The target is a DUF6036 domain-containing protein from the TACK group of archaea, possibly shown here as one domain of a longer chain. The binder is a 71-residue minibinder made mainly of two helices joined by a short acidic loop.

Target sequence: MSLDNTKLLDFLGEVDKELSRRIVVVAVGGTAMTLLKAKPSTIDVDFTIPGEFYDEFEKAKKIVNPGFRVDLFQDGAVFITMLSEDYLKKSKPIRTKLKNIQLRALNPVDIVITKIARLDERDEQDIESCIKKFKIKKSQIIKRAKAIGYSGNDEVFKGNLEIMLKKFFG

Starting design: SEREELLKKKKKLEKFLEAFENRIEAYEKRLAEDAGSDDDDSAHLMRLYFRAKQAYEDAEEEYQEIRRRLQ

The starting design has no dependable predicted placement on the target, so none of its side chains can be assigned a contact. It is the first reference. Each variant is compared with the reference of its moment and replaces it only if it ranks better. All structures, and all gains, losses and ties between variants, are computed estimates; nothing here is measured.

### R23Q

This substitution is in the middle of the binder's helix 1. The variant is predicted to bind more tightly than the starting design and becomes the reference. R23 has no contact that can be read, because the starting placement is unreliable. In the new model, Q23 hydrogen-bonds to the backbone of the target's L72 and Q74 and rests against F73, all on one strand. A neutral, polar side chain probably suits exposed strand backbone, though without a trustworthy earlier model the comparison is one-sided.

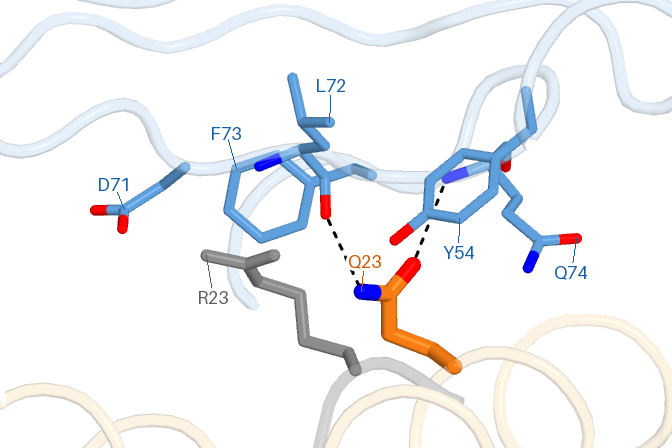
Close-up of R23Q, with the old side chain in gray, the new one in orange and target residues Y54, D71, L72, F73 and Q74 in blue. The close-ups each come from a single predicted structure, whose polar contacts are dashed; a bond that most other predictions lack is treated as absent in the text.

### D58N

Position 58 lies on the binder's helix 2, near the target's 149–153 loop. With asparagine here, predicted affinity is far higher, and this variant is the new reference. D58 makes only slight contact with the target's Y150, whereas N58 hydrogen-bonds to the backbone of G152. Elsewhere, the binder's D41 now touches the target's R69, and its A55 touches G152. The amide has no charge and can both donate and accept hydrogen bonds, which may suit this loop better than a carboxylate.

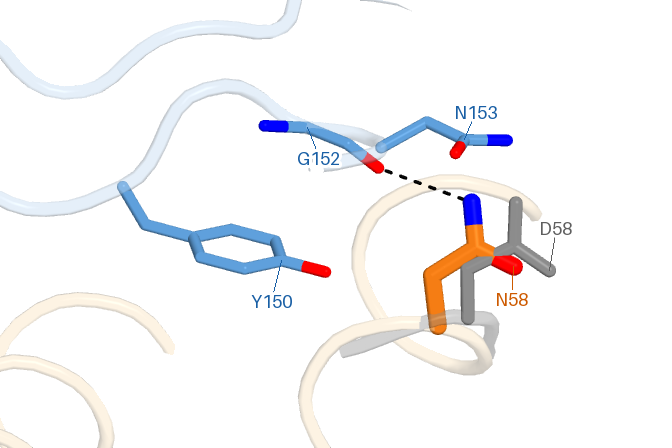
Close-up of D58N beside target residues Y150, G152 and N153.

### F16R

F16 is on helix 1 of the binder, where it packs against the target's M82 and Y150. The arginine variant ranks far worse, and the reference stays. R16 still touches M82, but it leaves Y150 for G149 and a hydrogen bond to S151. The whole binder also shifts: K9 loses its salt bridge with the target's D154, and K12 loses its contacts with I148 and G149. The likely problem is a charged side chain in place of an aromatic one in a largely nonpolar spot.

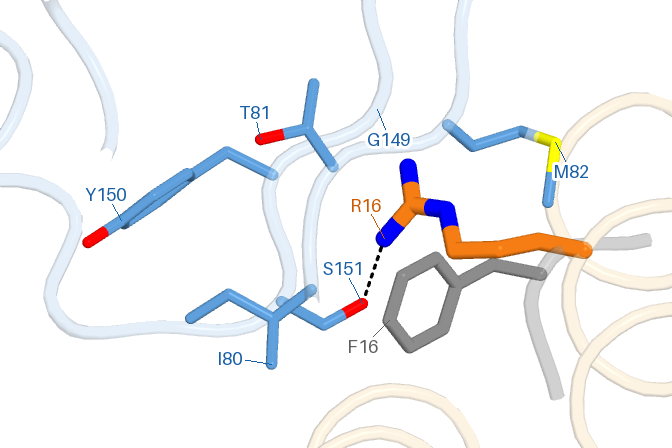
Close-up of F16R with target residues I80, T81, M82, G149, Y150 and S151.

### K12L

K12, one turn before F16 on the binder's helix 1, hydrogen-bonds to the backbone of the target's I148 and packs on G149. Its replacement by leucine is predicted to bind far more weakly and is not kept. L12 still lies against G149 but cannot make the hydrogen bond. On helix 2, the binder's H44 loses its contacts with the target's D71, and D41 moves off R69. A greasy side chain probably fits poorly where a polar one faces loop backbone.

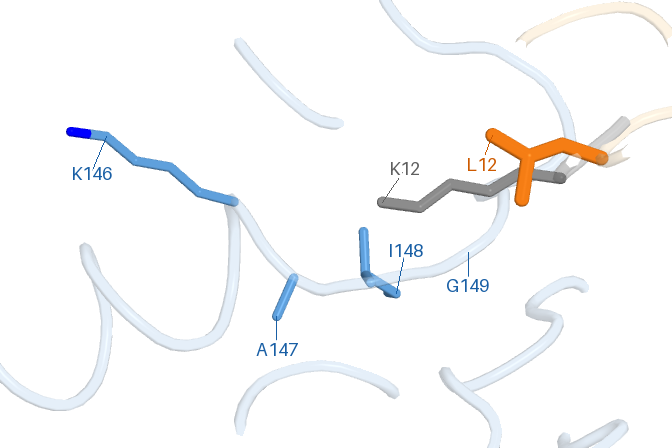
Close-up of K12L near target residues K146, A147, I148 and G149.

### K15Y

Here a lysine on helix 1 of the binder, salt-bridged to the target's E85, becomes tyrosine. Predicted affinity is far lower, so the reference is unchanged. Y15 actually touches more of the target, reaching M82, E85 and G149 and hydrogen-bonding to the backbone of L83. What it lacks is a positive charge beside the acidic E85, and that is the simplest explanation. The binder's K12 also loses its bond to I148, and D41 its contact with R69.

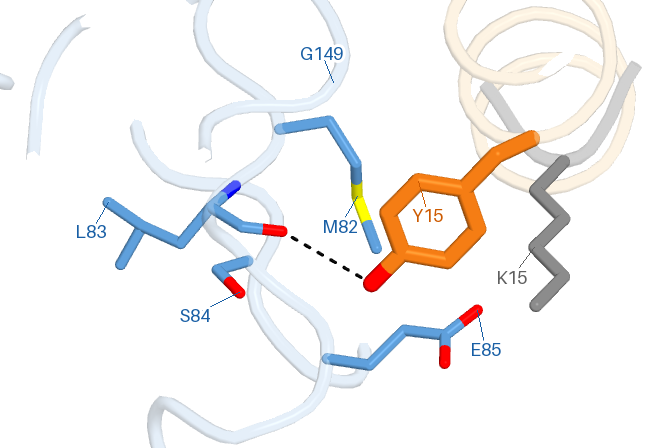
Close-up of K15Y among target residues M82, L83, S84, E85 and G149.

### E62A

E62 sits toward the end of the binder's contact surface on helix 2. Cut back to alanine, it gives a variant that ranks far worse, and the reference stands. E62 packs on the target's Y150 while lying close to D154, which is also negative. Alanine removes that clash of charge but keeps no steady contact of its own. Losing the longer side chain's cover over Y150 may therefore matter more than relieving the repulsion. Contacts made by the binder's K12, F20 and D41 disappear as well.

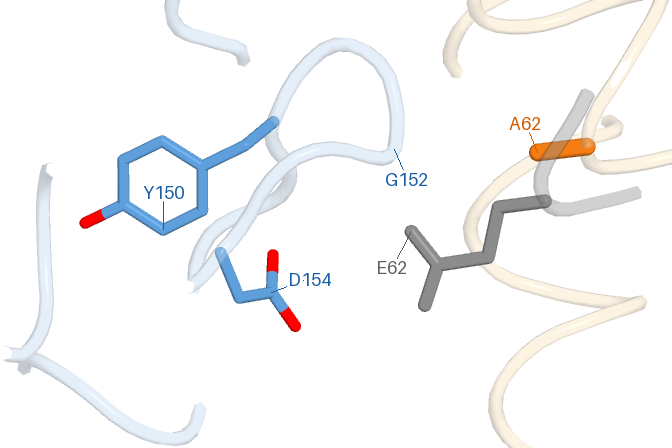
Close-up of E62A near target residues Y150, G152 and D154.

### A55M

A55 is a small residue on the binder's helix 2, set against the target's I80 and G152. The methionine variant is predicted to bind far more weakly and is set aside. M55 keeps its contact with I80 but not with G152, and the neighbouring N58 loses its hydrogen bond to the G152 backbone. The binder's F20 and D41 also lose contacts. The longer side chain is probably too big for this close approach to the loop.

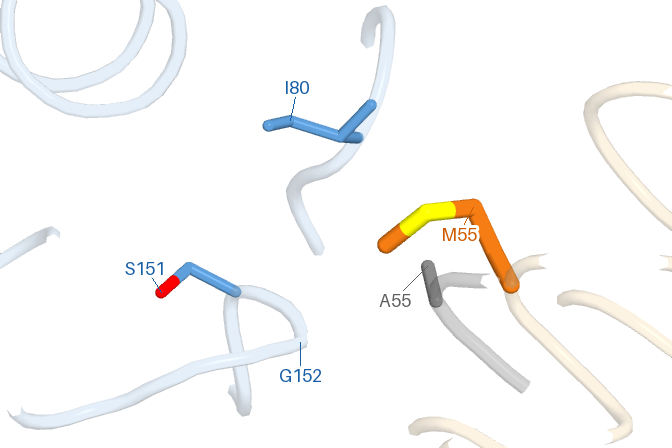
Close-up of A55M with target residues I80, S151 and G152.

### H44D

The substitution falls near the start of helix 2, where the binder's H44 packs on the target's R69 and D71 and hydrogen-bonds to D71. Aspartate here ranks far worse, leaving the reference in place. D44 gains a salt bridge with R69, yet its contacts with D71 are gone. A new negative charge near the target's own aspartate is a likely cost, one that the salt bridge does not appear to repay.

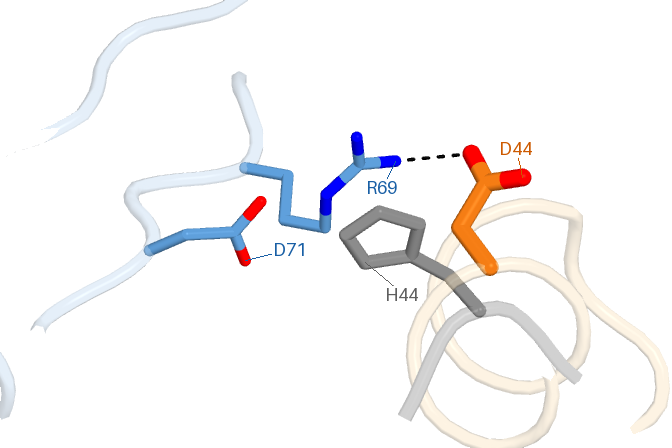
Close-up of H44D beside target residues R69 and D71.

### K12S

Position 12 is varied again, now to serine. Predicted affinity is about the same, and the reference does not change. S12 still packs on the target's G149 but, like leucine, loses the hydrogen bond to the I148 backbone. That bond alone therefore does not account for leucine's poor showing; being small and polar may be what makes serine tolerable. Contacts elsewhere are traded: the binder's A26 reaches the target's Y54 and E62 reaches D154, while D41 leaves R69 and A55 leaves G152.

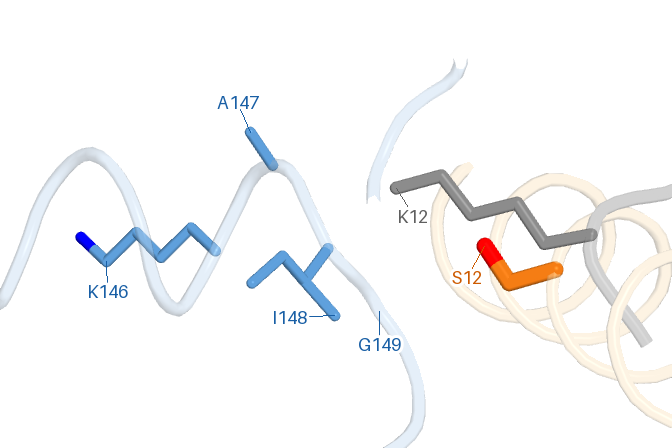
Close-up of K12S near target residues K146, A147, I148 and G149.

### R51E

R51, on the binder's helix 2, only grazes the target's I80. Reversing its charge leaves the variant ranking level with the reference, which is retained. E51 touches I80 just as lightly and comes near R118. With so little contact before or after, a small effect is unsurprising. Around it, the binder's F20 moves from the target's T81 to M82, Q23 leaves F73 and D41 leaves R69.

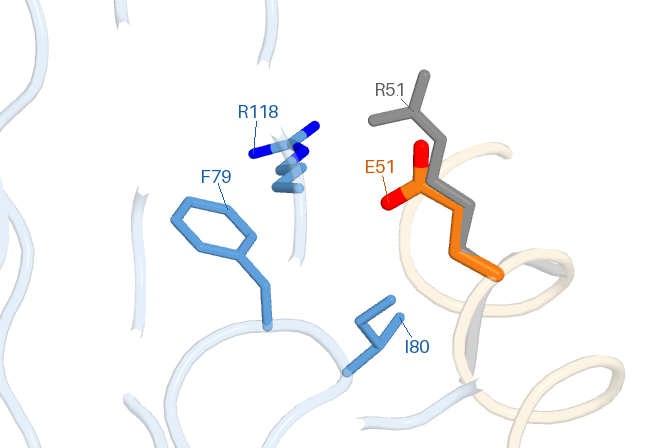
Close-up of R51E with target residues F79, I80 and R118.

### E33K

Near the end of the binder's helix 1, E33 forms a salt bridge with the target's K62. The lysine variant is predicted to bind far more weakly, and the reference remains. K33 makes no lasting contact with the target. The simplest reading is electrostatic: an attractive pair is replaced by two positive charges that repel. The binder's F20 and D41 also lose their contacts with T81 and R69.

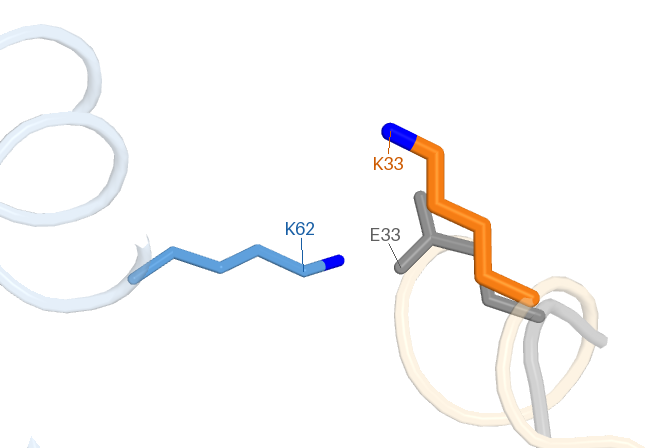
Close-up of E33K beside target residue K62.

### F16W

This substitution exchanges one aromatic residue for a larger one at position 16 of the binder. Predicted affinity is far lower, and the reference holds. W16 keeps the target's M82 and Y150, and adds G152 and a hydrogen bond to the backbone of I80. Even so, the binder's A55 and N58 both lose their contacts with G152. Tryptophan's extra bulk may crowd helix 2 away from the loop, so being aromatic is not enough here.

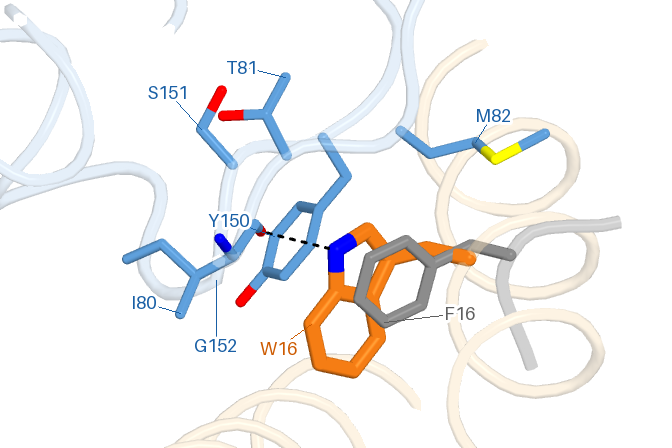
Close-up of F16W among target residues I80, T81, M82, Y150, S151 and G152.

### A19V

A19 is on helix 1 of the binder, touching the target's M82. With valine, the variant is predicted to bind more tightly and becomes the new reference. V19 stays on M82 and also packs on Q74. The binder's K15 gives up its salt bridge with E85, now pairing with D75 and packing on M82, while F20 and D41 lose contacts with T81 and R69. The modest gain in nonpolar surface against M82 plausibly outweighs these losses.

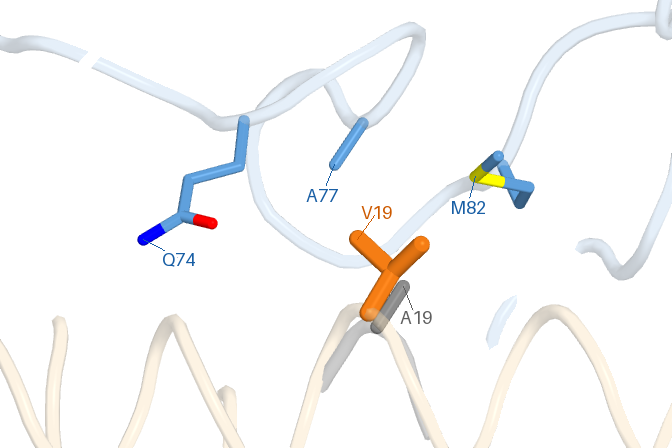
Close-up of A19V with target residues Q74, A77 and M82.

### K15R

Position 15 returns, this time with the positive charge kept. The arginine variant ranks about the same, so the reference stays. K15 salt-bridges the target's D75 and packs on M82; R15 keeps M82, touches E85 and hydrogen-bonds to the backbone of L83. Retaining the charge probably explains why arginine is tolerated where tyrosine is not. Some contacts are gained by the binder's F20, N22 and Q23, but N58 loses its bond to G152 and E62 its packing on Y150.

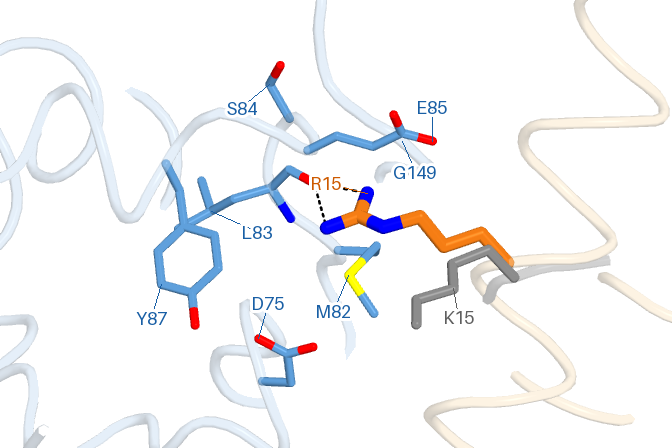
Close-up of K15R near target residues D75, M82, L83, S84, E85, Y87 and G149.

### R30Q

R30, on the binder's helix 1, lies near the target's K61, positive beside positive. Glutamine leaves predicted affinity about unchanged, and the reference is kept. Q30 removes the repulsion, hydrogen-bonds to Y54 and packs on E58. Against that, the binder's V19 slips from Q74 to D75, and E33 now sits near the target's like-charged E58. These changes may offset one another.

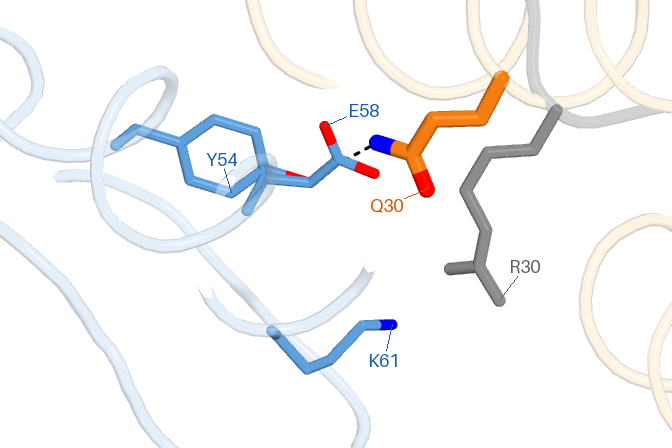
Close-up of R30Q with target residues Y54, E58 and K61.

### A55D

The last substitution puts aspartate at position 55 on the binder's helix 2. It is predicted to bind far more weakly, and the reference stands. D55 keeps I80 but loses G152, as methionine does. Further away, the binder's F16 leaves M82, D41 loses its salt bridge with R69, and L48 leaves F79. A charge against nonpolar I80 is a likely cause.

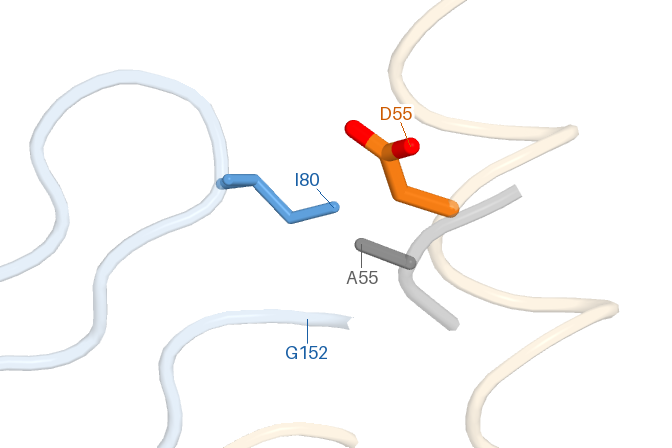
Close-up of A55D beside target residues I80 and G152.

### The best design

The overall best is the reference set by A19V, which carries R23Q, D58N and A19V. It ranks far better than the starting design, and its predicted placement is now a confident one.

Final design: SEREELLKKKKKLEKFLEVFENQIEAYEKRLAEDAGSDDDDSAHLMRLYFRAKQAYENAEEEYQEIRRRLQ

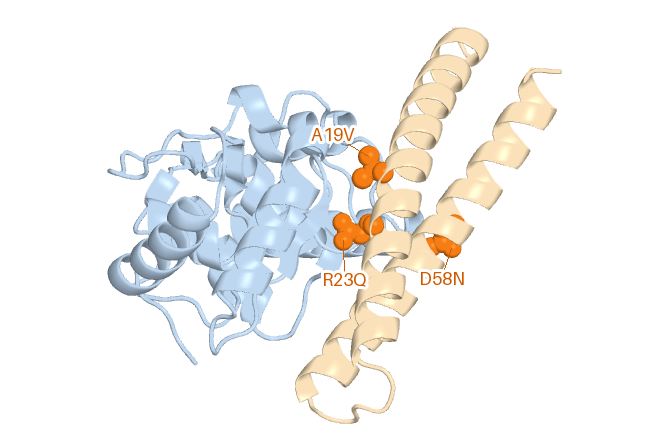
The whole final complex, with the target in pale blue, the binder in pale orange and the substituted side chains as orange spheres.

### What this target wants from a binder

The predictions favor two helices that together cover the target's 69–82 strand and loop region and its 146–154 segment. At the centre, position 16 wants phenylalanine against M82 and Y150: arginine and the larger tryptophan both fare far worse. Position 19 favors a compact nonpolar side chain, valine over alanine. Position 55 wants to stay small and uncharged beside I80 and G152.

Around that core, polar groups should meet exposed backbone. Q23 does so at L72 and Q74, and N58 at G152, each predicted to improve on the charged residue it replaces. Position 12 accepts lysine or serine but not leucine.

Charge should complement the target. Position 15 needs a positive side chain near D75 and E85, position 33 a negative one facing K62, and position 44 does better with histidine than with aspartate near D71. E62 appears useful for covering Y150 despite its closeness to D154. Positions 30 and 51 tolerate the changes tried and offer little predicted gain.

What to avoid is bulk or charge at position 55, charge at position 16, and like charges facing each other at positions 33 and 44. Several weak variants also lose contacts far from the substitution, so these local explanations remain tentative. Contacts by K9, D41 and L48 look supportive in the final model, but those positions are never varied.